A binder to this site on an HTH TetR-type domain-containing protein from Bacillales faces a surface of mixed chemistry. Its helices place aromatic and aliphatic side chains beside glutamates, aspartates and lysines. Covering the nonpolar groups releases ordered water, but covering their charged neighbours carries a cost unless the binder supplies new polar partners.

Target sequence: MSPREDQQSRKQHILEAAAVLFAERGYYKTTTADVARAVGVTQPYVFHFFKSKEELYLAVLEQASKQIYYAFESVEARPEELKESLGLAFAKLLETHRNEILLVMMSYAIPEPAVREFTRQCFDVVYDRLKARFEQAGFPNPGNEASAFIGTGLVISLSESVGLSKLLPWC

Starting nanobody (VHH) sequence: EVQLVESGGGLVQAGGSLRLFCAASGFSFLFRQAAWLRQAPGKRREWVALIKPNGSTNYADSVKDRFTISRDNAKNTVSLQMNSLKPEDTAIYFCARVMLGRPTLWGQGTQVTVSS

Computed backbone of the complex, before any changes:
């Protein structure tokens, strides 16, 4: 394995460890030193890849947001099945990438300007794509459908975060 | 690593066209604002064009209707189509990632020279 491929693998390990720690301890209590310790590297080594905790956090959010975006984009469904198929795609991501997905869904609670701007851009892009999907499928109020769909994702994320399954409308 | 690389600069006669490209690595333009800025010899760096993730754009008055910024999410690139070029457009053109109205990452720049 080349030195370049080893660096790329280590960058990904840092991202994975960061996602776990940010999800367990929150943004403010997590330090780059904690992440370095979890991976078994030095804090300066983490700074080689991510110039700040904020950049590391945004990188975690970006990776998860891309997974959500492309999971929805790859859904092929008839109009009457579209909402359920999109919901299953999200649920599968939450099952396989729990910490990262929950971080994205709860990122609105971080009062840092850069995080809020990134979160705004993520939800803006996803909302517009969902609205377009519902419009193309013939839904009479595609904007309301997009808002309601995102709202359901938030309820699912809350239920998962606190272990309160009765919030889920199908349980 | 995290970087921006510009290409497509060169020498062109006034009235001609060029297309600049900016490739991102280490991050995605999918959720990031991107911009082109330029710096002529002895001048301050100035904004040329901005594109938001939702596709909305903003242009400097001096290039409006001649330049078009666009994005290609599949290739993770941002481009600048420059038409009806004038000698005043001669500059080093820089691609930037933008956060909170400010560049947070720069490319090395690509030289555009417009001869009369």
């Amino acid at each position: 394995m080349s030195p370049r491929e080893d660096q790329q693998s280590r960058k990904q390990h840092i991202l994975e460890a960061a996602a776990v720690l940010f999800a367990e301890r929150g943004y403010y209590k997590t330090t780059t030193a904690d992440v370095a310790r979890a991976v078994g590297v030095t804090q300066p080594y983490v700074f080689h890849f991510f110039k700040s905790k904020e950049e590391l956090y945004l990188a975690v959010l970006e990776q998860a947001s891309k997974q959500i975006y492309y999971a929805f984009e790859s859904v092929e469904a008839r109009p009457e099945e579209l909402k359920e198929s999109l919901g299953l795609a999200f649920a599968k991501l939450l099952e396989t990438h729990r910490n990262e997905i929950l971080l994205v869904m709860m990122s609105y609670a971080i009062p840092e300007p850069a995080v809020r701007e990134f979160t705004r851009q993520c939800f803006d892009v996803v909302y517009d794509r969902l609205k377009a999907r519902f419009e193309q499928a013939g839904f009479p109020n595609p904007g309301n459908e997009a808002s309601a769909f995102i709202g359901t994702g938030l309820v699912i994320s809350l239920s998962e975060s606190v272990g309160l399954s009765k919030l889920l409308p199908w349980c | 690593e995290v970087q921006l690389v510009e290409s497509g600069g060169g020498l062109v006669q006034a009235g001609g066209s060029l297309r600049l490209f900016c490739a991102a690595s280490g991050f995605s333009f999918l959720f990031r604002q991107a911009a082109w800025l330029r710096q002529a010899p002895g001048k301050r760096r100035e904004w040329v064009a901005l594109i938001k993730p939702n596709g909305s754009t903003n242009y400097a008055d001096s290039v409006k209707d001649r330049f078009t910024i666009s994005r290609d999410n599949a290739k993770n690139t941002v481009s600048l189509q420059m038409n009806s070029l004038k000698p005043e457009d001669t500059a080093i053109y820089f691609c930037a990632r933008v956060m909170l109205g400010r560049p947070t990452l720069w490319g090395q720049g690509t030289q555009v020279t417009v001869s009369s």

All structures and outcomes here come from computation, with no measured affinity behind them. Residues are numbered sequentially along each chain, without an antibody numbering scheme, and belong to the binder unless assigned to the target. Each design is made from, and compared with, the best so far, called the incumbent.

## Design 1: Q33N+N58E

The pair Q33N+N58E is predicted to stabilize the complex and is carried forward. In CDR1, Q33 only grazes target E117 and Q121, whereas N33 hydrogen-bonds to target Q121, perhaps because the shorter side chain positions its amide better. Position 58 in CDR2 makes no persistent contact before or after. The new bond is the likelier explanation, although the edits are not separated.

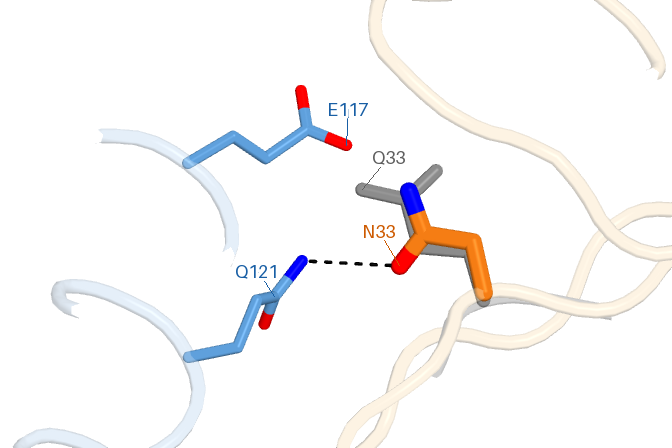
Q33N beside target E117 and Q121, with the old side chain gray, the new one orange and target residues blue. These views use one predicted model apiece and draw its polar contacts as dashes; the description keeps to bonds found in a majority of the models.

## Design 2: F27R+N33T+P53Y

With F27R+N33T+P53Y, the modelled interaction gets much weaker, and the incumbent stays. Before the edits, F27 brushes target E62, while N33 bonds to target Q121 and P53 in CDR2 rests against it. The variant cannot be placed reliably, so its contacts are unknown. Changing both neighbours of that glutamine is one possible cause.

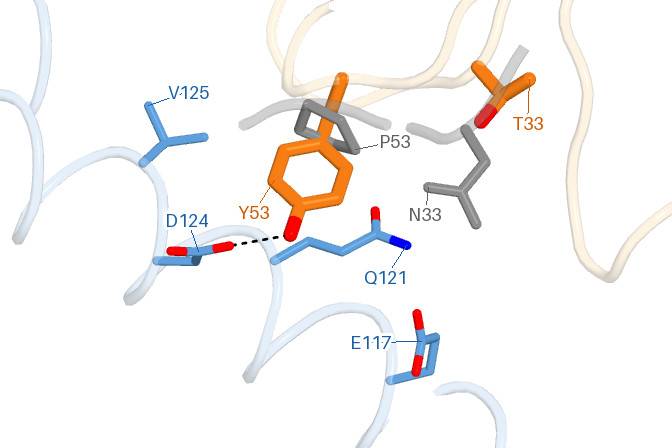
P53Y and N33T near target E117, Q121, D124 and V125.

## Design 3: M99W

M99W is expected to reduce affinity sharply and is dropped. The flexible methionine in CDR3 lies against target A114 and E117, but with tryptophan no dependable binding geometry emerges. A rigid, bulky indole may be more than the space beside this helix can accommodate.

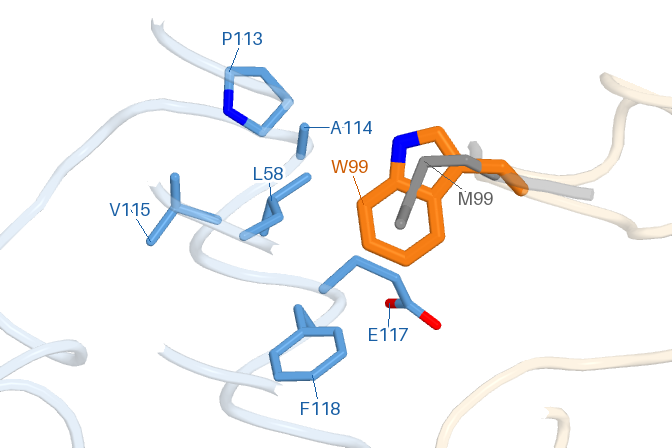
M99W among target L58, P113, A114, E117 and F118.

## Design 4: R32H+L100Y

The calculation strongly disfavors R32H+L100Y, leaving the incumbent in place. R32 in CDR1 forms a salt bridge with target E62 and leans on target F118. L100 in CDR3 covers target P113, A114 and E117, bonding to the last through its backbone. Histidine offers less reach and charge, and tyrosine adds bulk, but the variant's placement is too uncertain to show which matters.

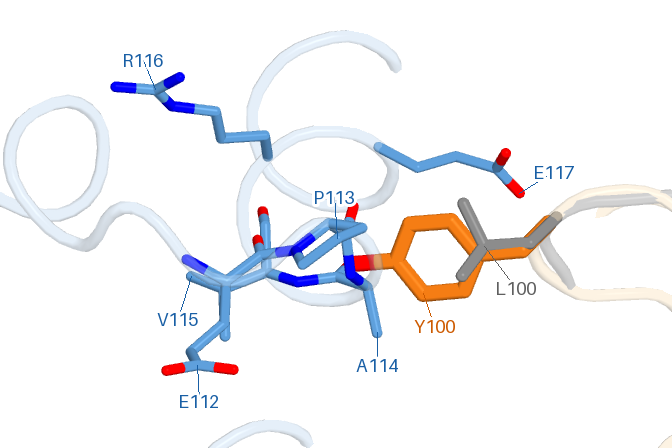
L100Y, overlaid on the earlier design's pose, beside target P113, A114 and E117.

## Design 5: R32W+P53A+S56K

R32W+P53A+S56K is predicted to boost binding and becomes the incumbent. W32 replaces the salt bridge to target E62 with a hydrogen bond and keeps the contact with target F118. A53 touches target Q121 as proline did, and position 56 has no lasting contact in either form. Elsewhere, the F31 backbone gains a bond to target Q121, and M99 reaches target F118. An indole plausibly suits a spot with both an acid and an aromatic ring, though this design alone cannot assign credit.

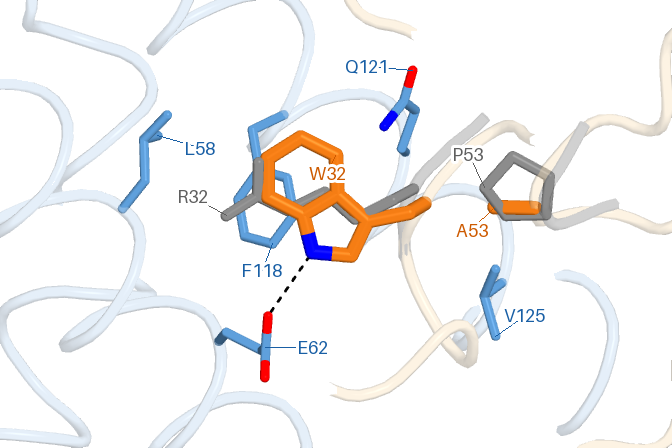
R32W and P53A with target E62, F118 and Q121.

## Design 6: F31L

F31L makes the modelled interaction far weaker and is not kept. F31 in CDR1 nestles among target S65, K66, F118, C122 and V125. Leucine retains most of these neighbours and the backbone bond to target Q121, exchanging target K66 for target E62. So modest a change hardly explains the size of the loss; the broad, flat ring may simply fill the space better.

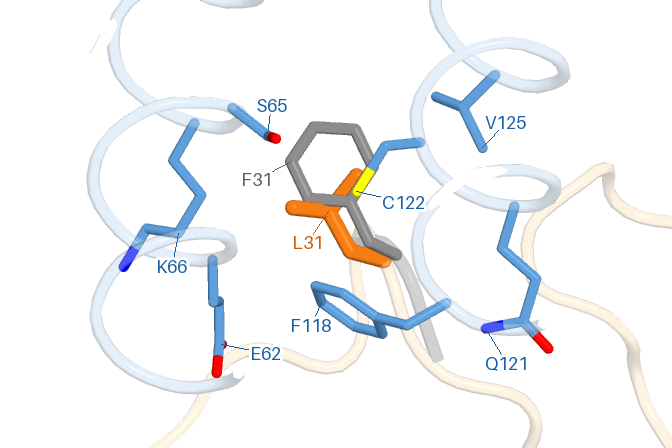
F31L surrounded by target E62, S65, K66, F118, C122 and V125.

## Design 7: S28D+L30V+F31Y

Together, S28D+L30V+F31Y are predicted to destabilize the complex severely, and all are discarded. No trustworthy pose results, so explanations rest on the incumbent. The S28 backbone bonds to target E62, which could repel an aspartate. Valine may fall short of target Y69 and Y70, where L30 lies, and a tyrosine hydroxyl may crowd the space around F31.

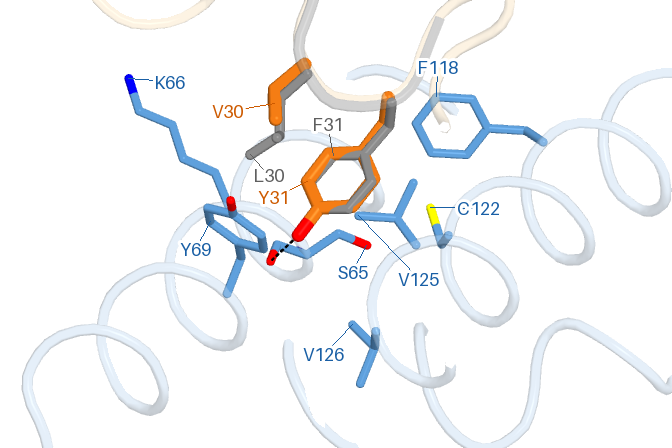
F31Y and L30V near target S65, K66, Y69, F118, C122 and V125.

## Design 8: R97L

A large drop in affinity is expected from R97L, so arginine stays. This CDR3 residue forms a salt bridge with target E55, whereas the shorter, uncharged leucine finds no steady partner. The backbone bond from G26 to target K11 also disappears, suggesting that the ion pair helps position the binder beyond its own loop.

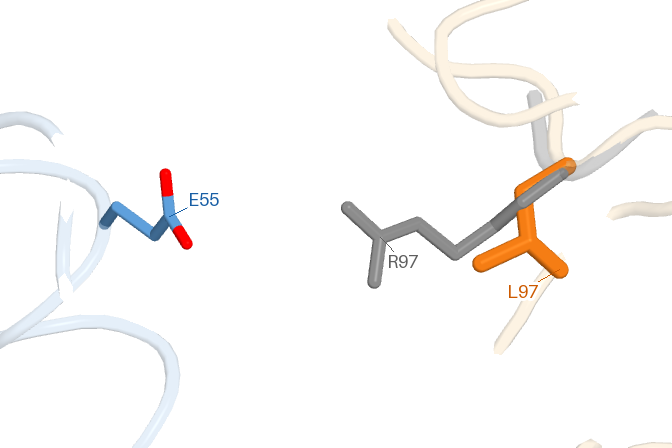
R97L beside target E55.

## Design 9: M99L

M99L is favored by the calculation and joins the incumbent. Leucine touches the same target residues as methionine, A114, E117 and F118, so the contacts do not account for the gain. With fewer rotatable bonds, it may lose less freedom on binding while avoiding the bulk of tryptophan.

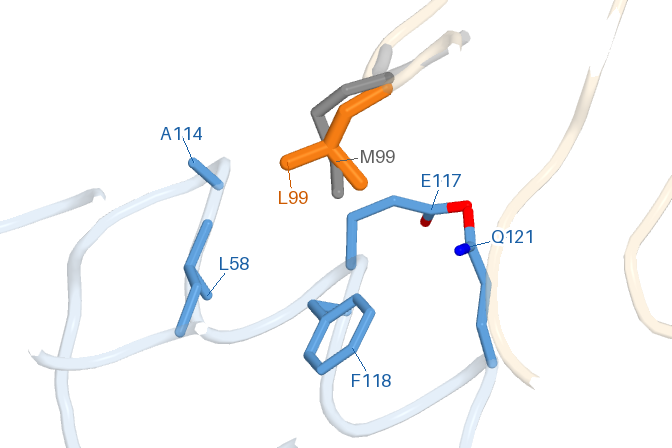
M99L with target L58, A114, E117, F118 and Q121.

## Design 10: W32R+E58N+L99Q

W32R+E58N+L99Q is predicted to diminish binding and is set aside. R32 recovers its salt bridge to target E62, and position 58 still has no regular partner. The polar Q99 keeps target A114 but loses target E117 and F118. A contact gained between A53 and target Q121, and a backbone bond from L100 to target E117, apparently do not compensate. Either W32R or L99Q could account for the loss.

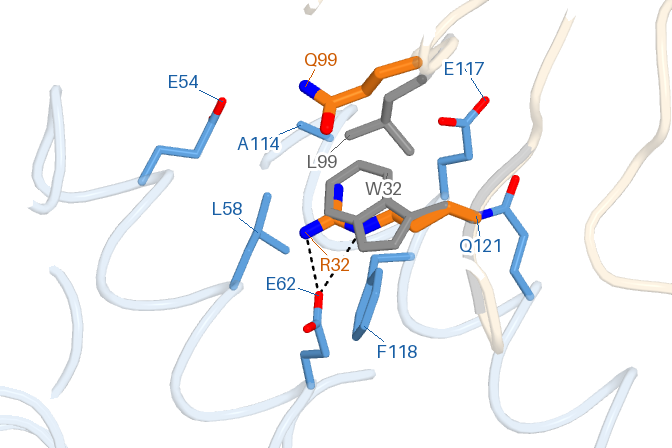
L99Q and W32R among target E62, A114, E117 and F118.

## Design 11: W32R

With W32R alone, the modelled interaction gets weaker, and tryptophan is retained. Both side chains contact target F118, with arginine making a salt bridge to target E62 where tryptophan makes a hydrogen bond. This reversion isolates a benefit of W32, which probably offers more nonpolar surface and is cheaper to remove from water. It also leaves the separate cost of L99Q in design 10 unresolved.

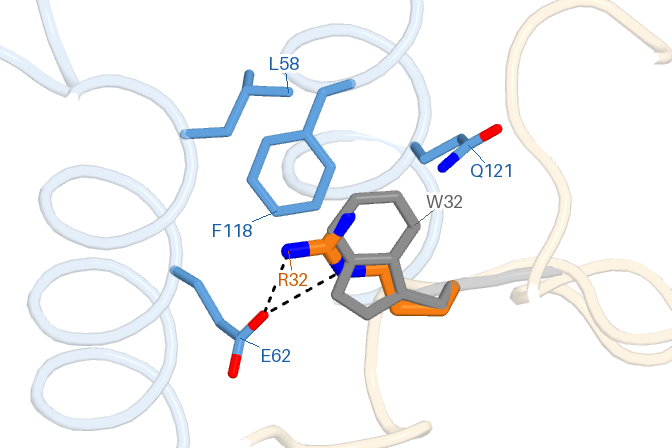
W32R near target L58, E62, F118 and Q121.

## Design 12: F31D

F31D is heavily disfavored by the calculation and goes no further. The variant has no well-defined position on the target. Aspartate removes the ring that meets target F118, C122 and V125, and burying a carboxylate among these largely nonpolar groups would presumably be costly.

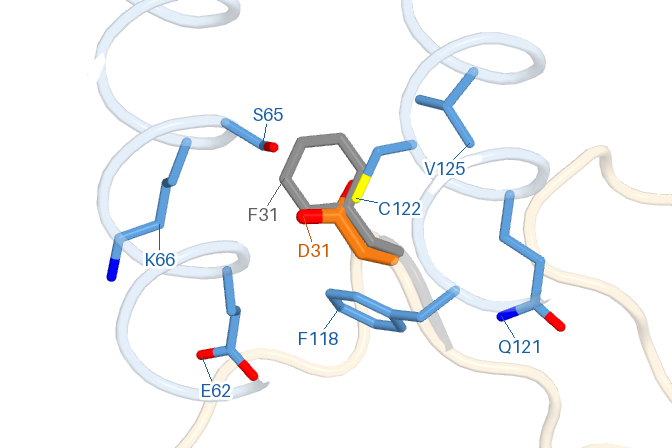
F31D, overlaid on the earlier design's pose, among target S65, K66, F118, C122 and V125.

## Design 13: F31N

F31N is expected to reduce affinity greatly, so the incumbent stands. N31 loses all of phenylalanine's partners and merely skims target K92, outside the original site. L30 also leaves target Y70, W32 loses its bond to target E62, and R97 parts from target E55. Since asparagine is neutral, charge alone is unlikely to explain the aspartate result; nonpolar bulk here appears to anchor the whole pose.

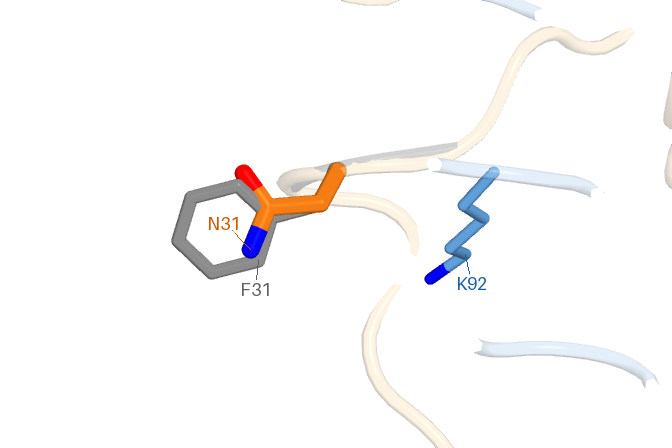
F31N near target K92, with the old binder overlaid on the new pose.

## Design 14: F27N+L30Y

F27N+L30Y is predicted to destabilize the complex markedly and is rejected. Y30 preserves leucine's contacts with target Y69 and Y70 and adds a hydrogen bond to the former. N27 remains marginal, as F27 was, brushing target E62 and now target K11. However, G26 loses its bond to target K11, and R97 its salt bridge to target E55. Either edit may shift CDR1, gaining a local bond at the expense of others.

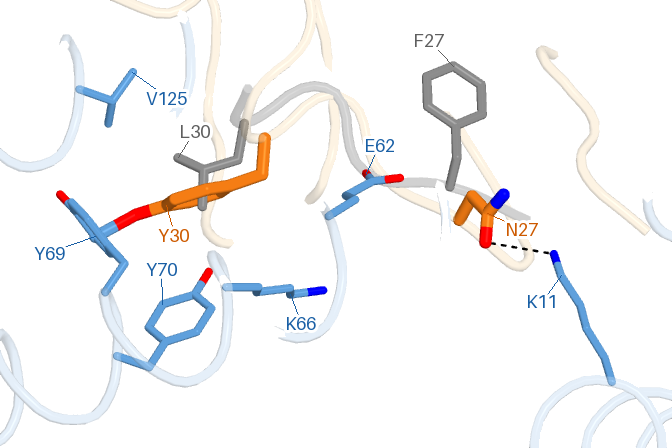
L30Y and F27N with target K11, E62, Y69 and Y70.

## Design 15: F31Y+N54L+R97S

The modelled interaction becomes much weaker with F31Y+N54L+R97S, and none of the edits is kept. Leucine cannot reproduce the side-chain hydrogen bonding of N54, the CDR2 partner of target D124. Serine cannot form the R97 salt bridge to target E55, and tyrosine adds a hydroxyl to the closely surrounded F31 ring. Without a credible pose or separate edits, these possible costs cannot be apportioned.

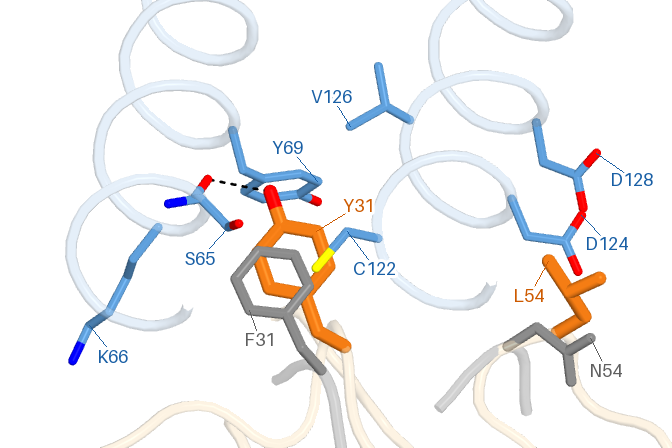
F31Y and N54L near target S65, K66, C122, D124 and D128.

## Design 16: W32Y+N33Q+R102K

W32Y+N33Q+R102K is predicted to diminish binding substantially, and the incumbent is unchanged. Y32 still meets target F118 but lacks the bond to target E62. Q33 gives up the asparagine's bond to target Q121, and the F31 backbone bond to that residue goes too. Position 102 makes no sustained contact either way, while L30 picks up target K66. The lost hydrogen bonds offer the simplest explanation.

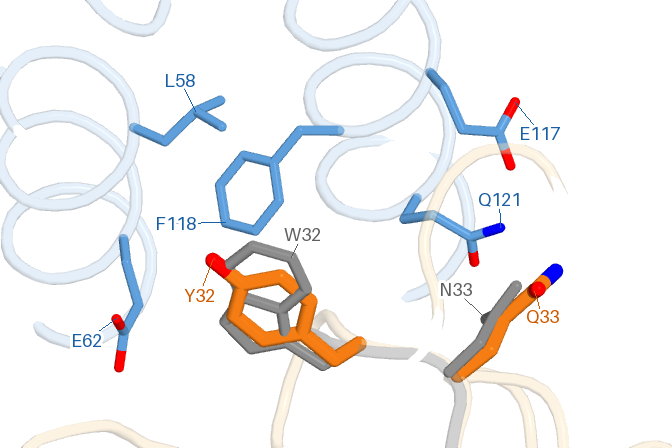
W32Y and N33Q beside target E62, E117, F118 and Q121.

## Design 17: S28W+F31I

The calculation disfavors S28W+F31I, which is not adopted. W28 keeps the backbone bond to target E62 and spreads over target E62, S65, K66, Y69 and Y70. I31 holds target F118, Q121, C122 and V125 but releases target S65 and K66. L30 trades target Y70 for target V125, and N33 loses its bond to target Q121. The penalty is milder than for F31L, possibly because tryptophan covers surface that the phenyl ring vacates.

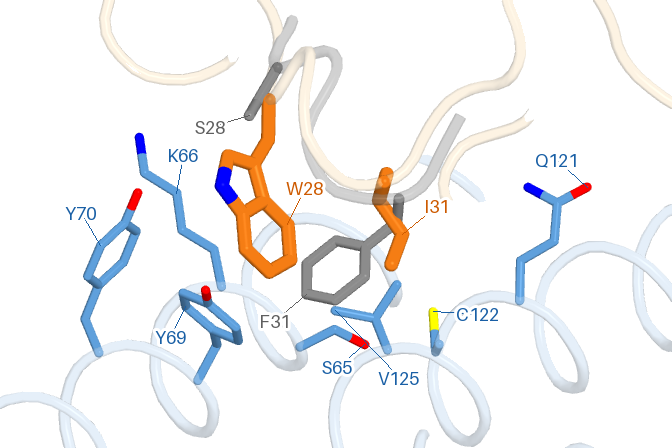
F31I and S28W among target S65, K66, Y69, Y70, Q121, C122 and V125.

## What the target asks of a binder

The best overall is design 9, which carries R32W+Q33N+P53A+S56K+N58E+M99L and is predicted to bind far better than the starting nanobody, with a confidently modelled interface.

Final sequence: EVQLVESGGGLVQAGGSLRLFCAASGFSFLFWNAAWLRQAPGKRREWVALIKANGKTEYADSVKDRFTISRDNAKNTVSLQMNSLKPEDTAIYFCARVLLGRPTLWGQGTQVTVSS

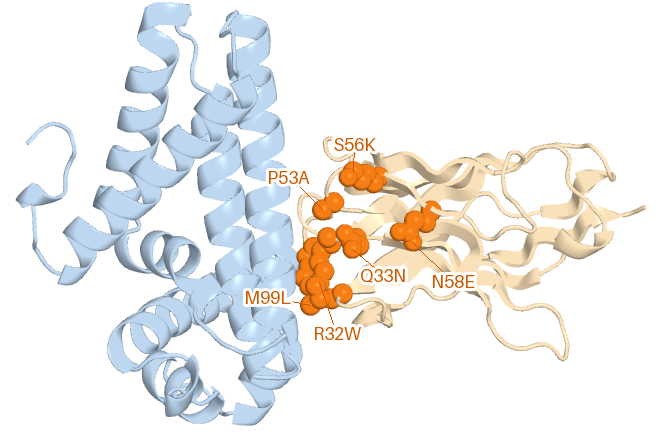
The final complex, with the target pale blue, the binder pale orange and side chains that differ from the start as orange spheres.

The predictions favor an interface centred on CDR1. Phenylalanine at position 31 spans target S65, K66, F118, C122 and V125, and every design that replaces it fares worse. At position 32, tryptophan is preferred to arginine, combining a hydrogen bond to target E62 with packing against target F118. In CDR3, position 99 is best served by a medium-sized nonpolar side chain, leucine above methionine, and position 97 by an arginine that reaches target E55.

Around this core, the favored design uses N33 and N54 to bond to target Q121 and D124, L30 to cover target Y69 and Y70, and L100 to cover target P113, A114 and E117. These preferences are less certain, because those positions change only alongside others, and A53, K56 and E58 have no demonstrated benefit of their own. The predictions argue against small polar or charged residues at position 31, tryptophan at position 99, and edits that add local contacts while breaking the surrounding polar links, including the G26 backbone bond to target K11.